# A nanobody against a YdhG-like protein from Micrococcales

The nanobody covers a patch of β-strands and neighboring loops on its target, a YdhG-like domain-containing protein from Micrococcales. This surface mixes hydrophobic side chains with polar and charged ones, several of them basic.

Target sequence: MAPANQVSIADIMTALDAQTAEQVQLLRDIIGSLDADLIEHVKWNAPSYVLDGEDRITMNLRNKEGVVKLVLHMGATRPEEKKGAPVLADDEGLVAWASDIRGLIAFADAHDIRAKEPALRRVLVGWLAIDHRAPGS

Starting nanobody: EVQLVESGGGLVQPGGSLTLSCAASGSSISDSILAWYRQAPGKKRELVAGINSFLLKNYADSVKGRFTISRDNAKNSVYLQMNSLRAEDTAVYYCAVGDQEILLMEHWGQGTLVTVSS

Folding the sequences together gives this model.
């Protein structure tokens, strides 16, 4: 059980409006079902997912576009090749890449999440299979 | 291109306080995520505190209740108030400015040394 003095996932969910809460829960269910040994915790006041000691997926719930996004990454301080080809070869057109190891997936609403779910599952499985401890592209 | 200059580091006794400041120039930081990282000798750089453009804050567990991050967009600046300092807080502290959308720290200052010693 998490310490009571920390913002919890439950606290975050309670503070969200209904539409955002539905979207976040759908994404949590998808990510949690990937059987990838992820640890869910809070980072930047949002769910974030740790694999082998590093955050690999972090939700962005507060942004100018007002939509729910996933950030695919390997931590904030690891060197990245901004002009390098993404290390994930097949992103099924879902990811806007900012570097070889950092990308963004945006969702318009819960319907969009459901429509993208099969492709999202494949992309996330491929993403998490990449060893983040290896050098980038 | 954003330039970052930290100040306020120095030697302080255990239990003391310091305020770190970071002034940005070249572009507005109003839409950016801002953070303080630190690196002690022989250790990897770690997040100390962050604050986004919506004023949501994120702290390392080791500094909660002791450190406070704040931003002043009108002065294009970010601050770290450090209270109840301990020897393990000794490190070079780096200001960072990043893209809030992708959580990437894009610009780094040169660092300011904080030494907590008797």
């Amino acid at each position: 059980m998490a310490p009571a003095n920390q913002v919890s996932i439950a606290d975050i969910m309670t503070a969200l409006d209904a539409q955002t809460a539905e979207q976040v829960q759908l994404l949590r269910d998808i990510i949690g079902s990937l059987d990838a040994d992820l640890i869910e915790h809070v980072k930047w006041n949002a769910p974030s997912y740790v694999l082998d000691g590093e955050d690999r997926i972090t939700m962005n719930l507060r942004n100018k576009e007002g939509v729910v996004k996933l950030v695919l990454h390997m931590g904030a301080t690891r060197p990245e090749e901004k002009k390098g080809a993404p290390v994930l070869a097949d992103d099924e057109g879902l990811v806007a890449w900012a570097s070889d190891i950092r990308g963004l997936i945006a969702f318009a609403d819960a319907h969009d999440i459901r429509a993208k779910e099969p492709a999202l599952r494949r992309v996330l499985v491929g993403w998490l299979a990449i060893d983040h401890r290896a050098p980038g592209s | 291109e954003v330039q970052l200059v930290e100040s306020g580091g120095g030697l302080v006794q255990p239990g003391g306080s310091l305020t770190l400041s970071c002034a940005a120039s070249g572009s507005s930081i109003s839409d950016s995520i801002l953070a303080w990282y630190r690196q002690a000798p022989g250790k990897k750089r770690e997040l100390v505190a962050g604050i986004n453009s919506f004023l949501l804050k994120n702290y390392a567990d080791s500094v909660k209740g002791r450190f406070t991050i704040s931003r002043d967009n009108a002065k294009n600046s970010v601050y770290l108030q450090m209270n109840s300092l301990r020897a393990e807080d000794t490190a070079v502290y780096y200001c960072a400015v990043g893209d809030q959308e992708i959580l990437l720290m894009e610009h780094w200052g040169q660092g300011t040394l904080v030494t907590v010693s008797s």

All structures and binding effects described here are computed, not measured at the bench. Residues are numbered sequentially along each chain, not by an antibody scheme. Each mutant is built from the running best and compared with it.

## 1. F54L

F54L, in CDR2, is predicted to be neutral. Phenylalanine and leucine both rest against target Arg62, suggesting that this contact needs no aromatic ring. The starting design remains the running best.

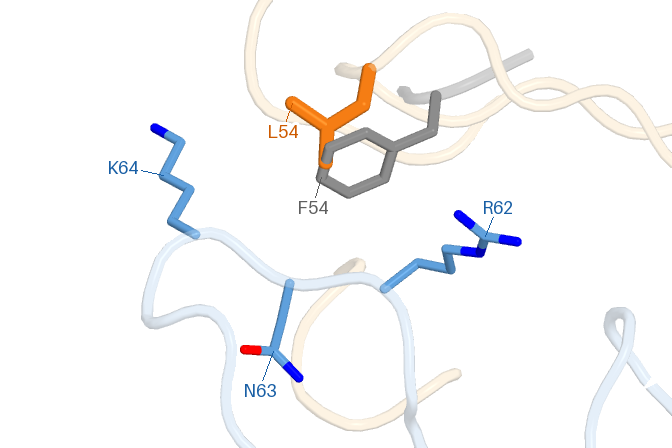
F54L beside target Arg62, Asn63 and Lys64, with the old side chain gray, the new one orange and target residues blue. The close-ups each come from a single predicted structure, whose polar contacts are dashed; some don't hold up in repeat predictions, and the text doesn't count them.

## 2. D31W

D31W, in CDR1, leaves predicted affinity about the same and is not kept. Aspartate forms a salt bridge with target Lys64, whereas tryptophan lies against that lysine, and binder Met105 gains contact with target Trp44. The added packing may offset the lost charge pair.

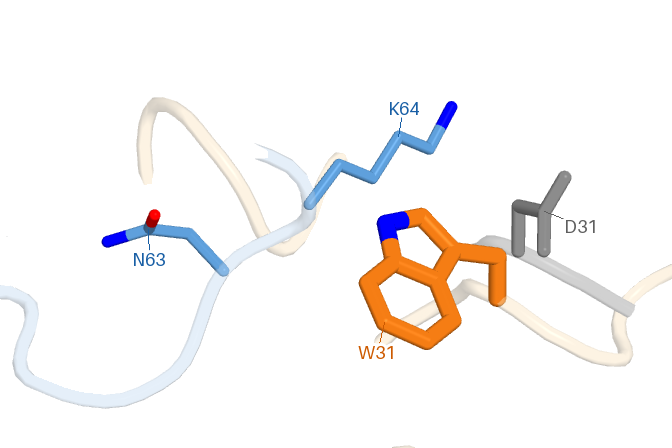
D31W with target Asn63 and Lys64.

## 3. I33L

I33L, also in CDR1, is predicted to be beneficial and becomes the running best. Both isomers touch target Trp44. Moving the branch one carbon farther from the backbone may let the side chain fit the indole ring more closely.

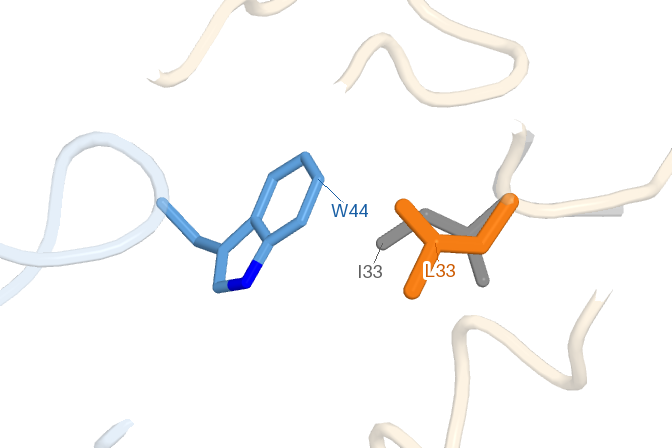
I33L beside target Trp44.

## 4. L56V

With L56V in CDR2, predicted affinity increases, and the mutation is carried forward. Leucine contacts target Asn45, while the shorter valine meets target Trp44. An aromatic surface is plausibly a better partner than a polar amide for an aliphatic side chain.

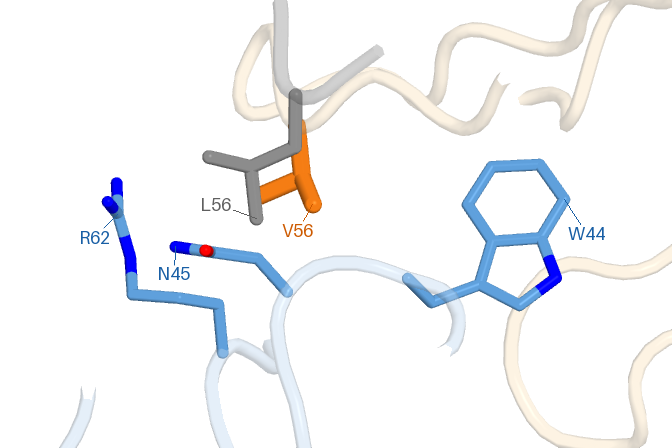
L56V with target Trp44, Asn45 and Arg62.

## 5. I51V+E101D+L103F

I51V+E101D+L103F outperforms the running best in silico and replaces it. In CDR2, residue 51 only grazes target Trp44 before and after. In CDR3, Asp101 retains the salt bridge to target Lys69, still near the like charge of target Glu65. It and binder Gln100 both gain backbone hydrogen bonds to target Asn60.

Binder Phe103 keeps leucine's packing against target Trp44, Thr58 and Val71 and extends it to Asn60, but gives up a backbone hydrogen bond to target Arg102. Binder Ile102 loses contact with target Ala98. The loop may sit better overall, although no single mutation can be credited.

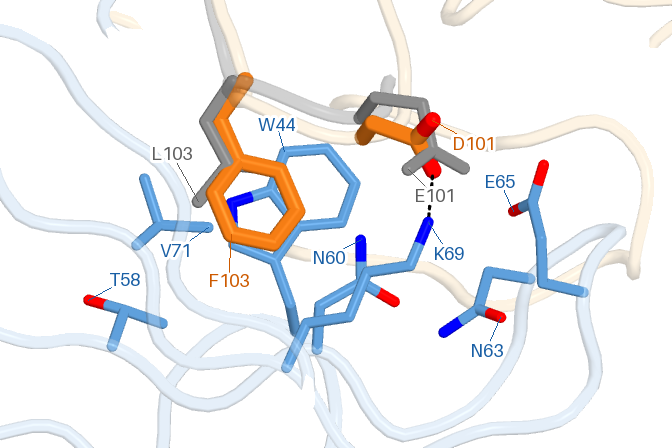
L103F and E101D among target Trp44, Thr58, Asn60, Asn63, Glu65, Lys69 and Val71.

## 6. F54W

F54W is computed to be unfavorable, so phenylalanine stays. Binder Phe54 now lies along target Arg62, Asn63 and Lys64, and tryptophan touches the same residues. The contacts do not explain the decline, though the larger ring may fit this loop awkwardly.

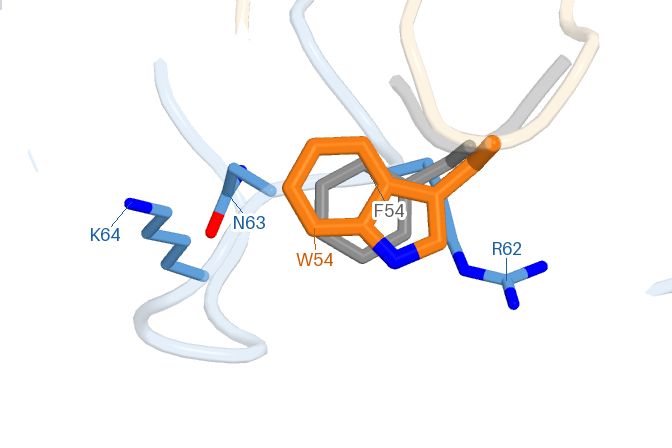
F54W against target Arg62, Asn63 and Lys64.

## 7. L104S

L104S, in the binder's CDR3, makes little difference to predicted affinity and is not adopted here. Serine contacts target Arg102 as leucine does, which suggests that hydrophobic bulk adds little at this position.

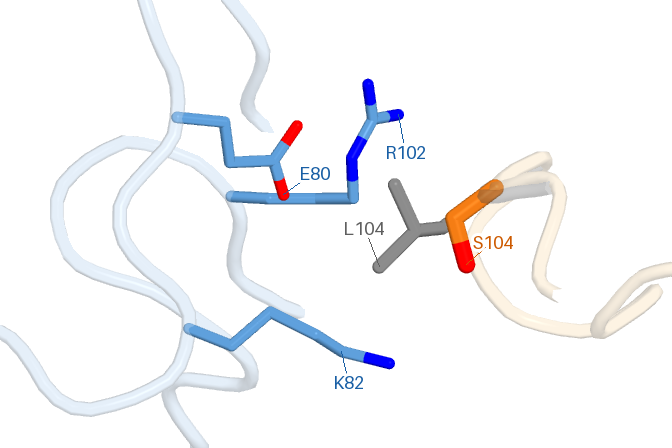
Binder L104S with target Glu80, Lys82 and Arg102.

## 8. N58D

N58D, in CDR2, is predicted to be neutral, and the running best stands. Aspartate preserves both the packing against target Trp44 and the hydrogen bond to its backbone, adding contact and a salt bridge with target Lys43. The cost of stripping water from the charges may cancel their attraction.

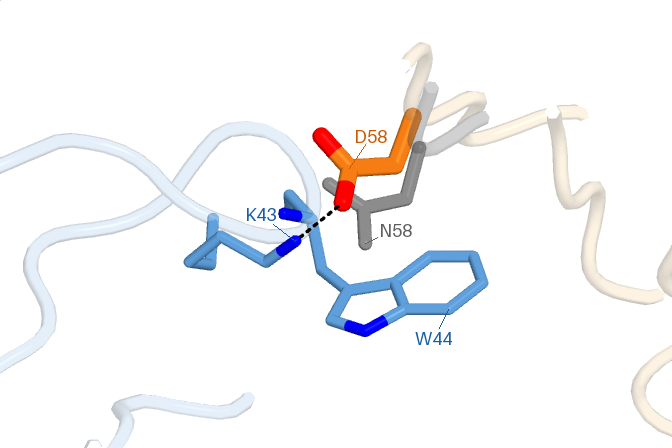
N58D beside target Lys43 and Trp44.

## 9. L33D+N58Q

L33D+N58Q is predicted to be strongly deleterious and is discarded. Binder Asp33 makes no lasting target contact where leucine touches Trp44. Binder Gln58 maintains asparagine's interactions with that tryptophan and also reaches target Lys43. Lost hydrophobic packing at position 33 is the likelier cause, but neither mutation is tested alone.

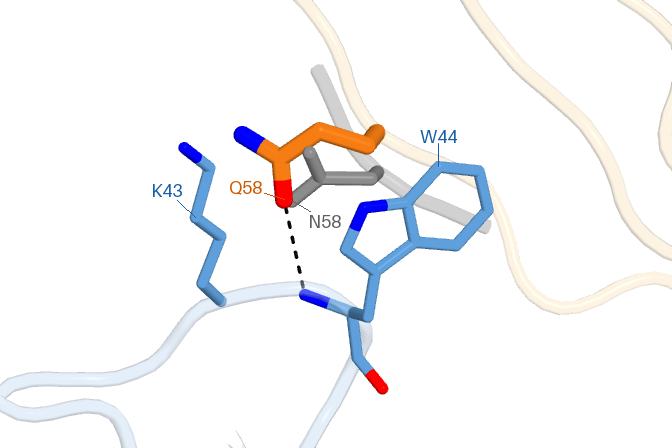
N58Q with target Lys43 and Trp44.

## 10. D101F

With D101F, predicted affinity decreases sharply, and aspartate is retained. Binder Asp101 supplies a salt bridge to target Lys69 and a backbone hydrogen bond to target Asn60. The mutant cannot be placed reliably on the target, so its contacts are unknown. A bulky, uncharged ring presumably suits this polar site poorly.

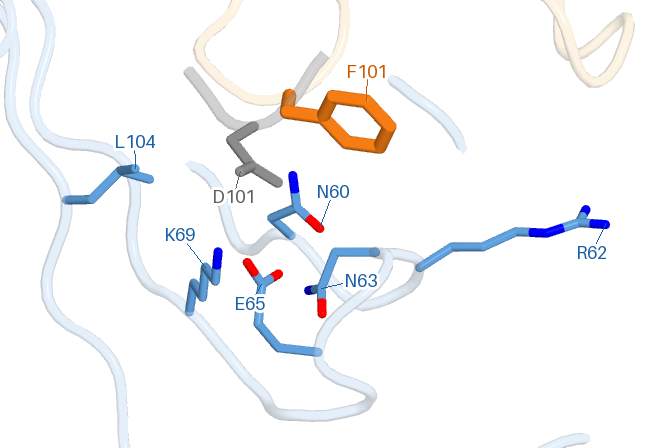
D101F with target Asn60, Arg62, Asn63, Glu65, Lys69 and Leu104.

## 11. L33M

L33M underperforms in silico and is set aside. Methionine still touches target Trp44, so no lost partner accounts for the result. Its flexible, unbranched chain may match the ring less well than leucine does.

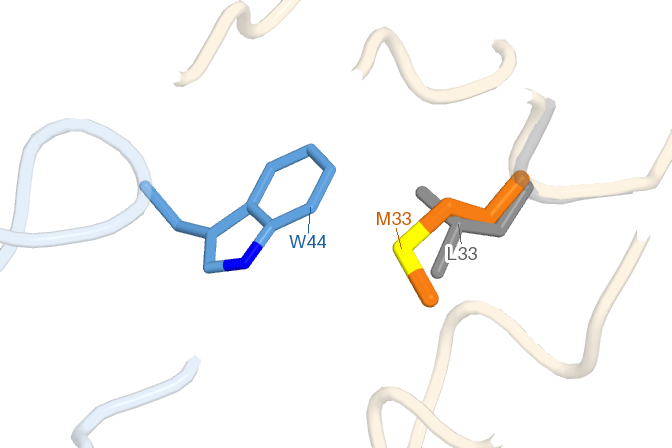
L33M next to target Trp44.

## 12. F54T

F54T is predicted to destabilize the complex greatly and is dropped. Phenylalanine spans target Arg62, Asn63 and Lys64, whereas threonine merely brushes Arg62. Given that leucine is tolerated in the starting design, the position probably needs nonpolar reach more than aromaticity itself.

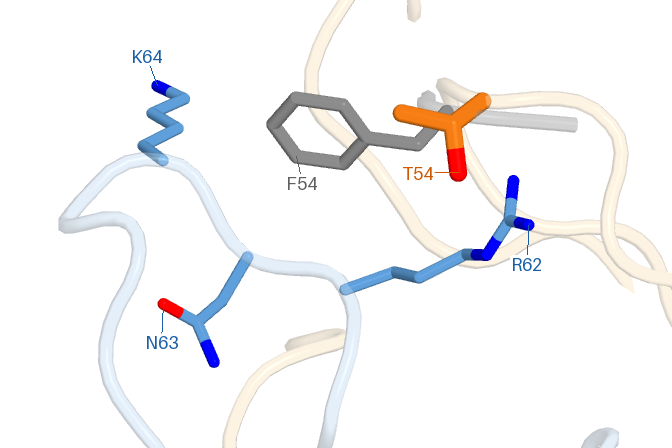
F54T near target Arg62, Asn63 and Lys64.

## 13. L33V+I102A+L104F

L33V+I102A+L104F is computed to be highly unfavorable, leaving the running best unchanged. Binder Val33 still meets target Trp44. Binder Ala102 keeps the backbone hydrogen bond to target Arg102 and the contacts with target Arg102 and Leu104. Binder Phe104 reaches beyond that arginine to target Glu80 and Lys82.

Elsewhere, binder Asp101 gains packing against target Lys69 and Leu104, but binder Phe103 loses target Thr58, and binder Lys64 approaches the like charge of target Lys43. Smaller side chains at binder positions 33 and 102 may loosen the fit, though the three effects cannot be separated.

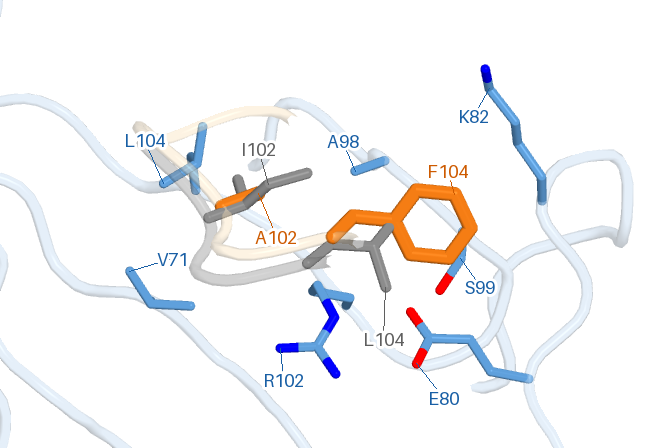
Binder I102A and L104F among target Val71, Glu80, Lys82, Ala98, Ser99, Arg102 and Leu104.

## 14. G50I

G50I, in CDR2, brings a large decrease in predicted affinity and is rejected. Isoleucine presses against target Trp44, which glycine scarcely reaches. Meanwhile, binder Val56 trades target Trp44 and Arg62 for Asn45, and binder Phe54 loses target Lys64. The added bulk appears to displace neighboring contacts.

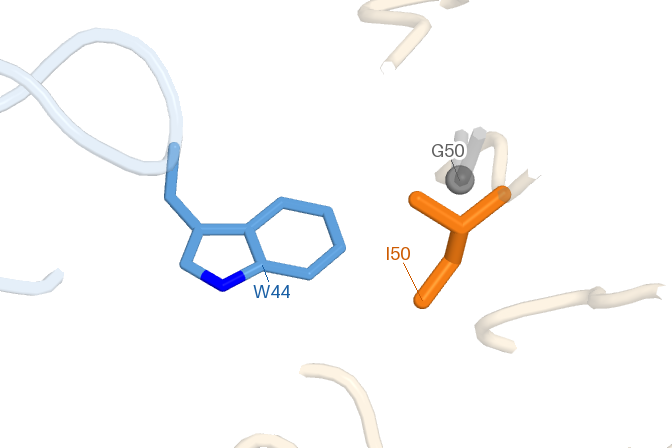
G50I beside target Trp44.

## 15. D101K

D101K underperforms by a wide margin in silico, so aspartate remains. Lysine keeps the backbone hydrogen bond to target Asn60 but forfeits the salt bridge to target Lys69. Together with D101F, this suggests that pairing with Lys69 outweighs any repulsion from target Glu65.

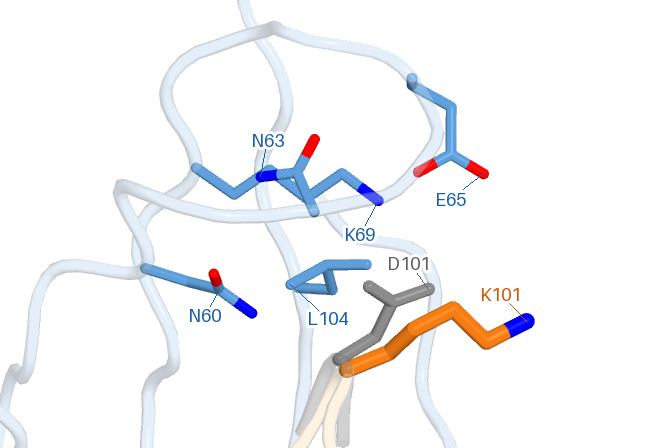
D101K with target Asn60, Asn63, Glu65, Lys69 and Leu104.

## 16. N52T+L104S

N52T+L104S is predicted to stabilize the complex and becomes the running best. In CDR2, Asn52 only skims target Arg62, whereas Thr52 settles against target Trp44, perhaps through its methyl group. Binder Ser104 maintains contact with target Arg102. Because L104S alone is neutral in the same background, the gain probably comes from N52T, by itself or in concert with the serine.

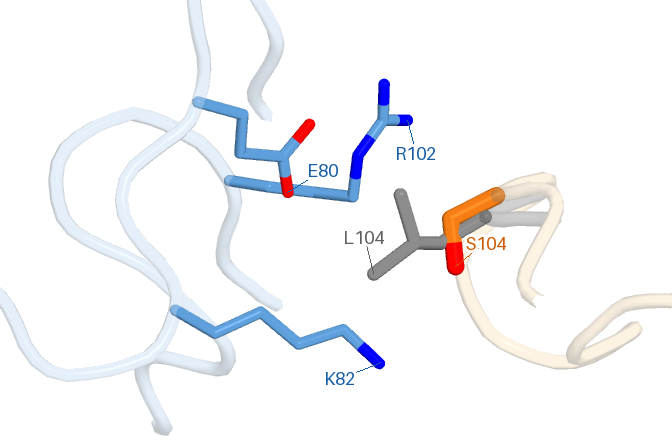
Binder L104S near target Glu80, Lys82 and Arg102.

## What the target wants from a binder

The overall best design carries I33L+I51V+N52T+L56V+E101D+L103F+L104S. It far outperforms the starting nanobody in silico, and its interface is modelled with confidence.

Final nanobody: EVQLVESGGGLVQPGGSLTLSCAASGSSISDSLLAWYRQAPGKKRELVAGVTSFLVKNYADSVKGRFTISRDNAKNSVYLQMNSLRAEDTAVYYCAVGDQDIFSMEHWGQGTLVTVSS

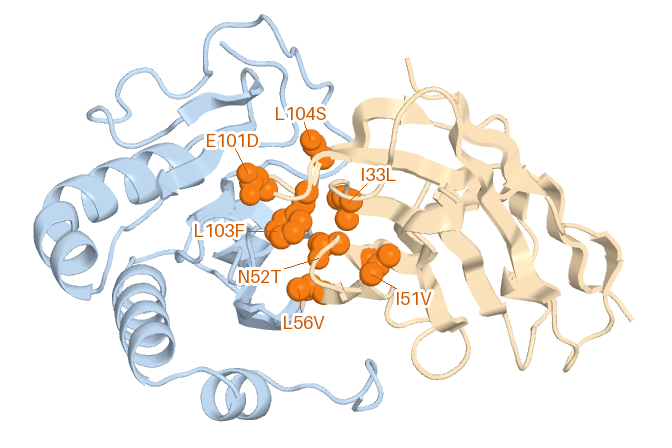
The final complex, with the target pale blue, the binder pale orange and side chains that differ from the start as orange spheres.

The predictions favor a binder that surrounds target Trp44 with well-fitted side chains: leucine at 33, compact threonine and valine at 52 and 56, and a large hydrophobic residue at 103. Asparagine and aspartate serve about equally at binder position 58, hydrogen-bonding to the tryptophan's backbone. Position 54 calls for a nonpolar side chain of roughly phenylalanine's size along the target loop from Arg62 to Lys64.

On the strands, the predictions favor an acidic residue at binder position 101, paired with target Lys69, in a CDR3 that makes backbone hydrogen bonds to target Asn60 and Arg102. Isoleucine is the safer choice at binder position 102, while position 104 accepts a small polar residue.

They argue against bulk at binder position 50, threonine or tryptophan at 54, loss of the negative charge at 101 and, less certainly, a small or charged residue at 33. Salt bridges to target Lys43 and Lys64 bring no evident predicted advantage over the alternatives tried.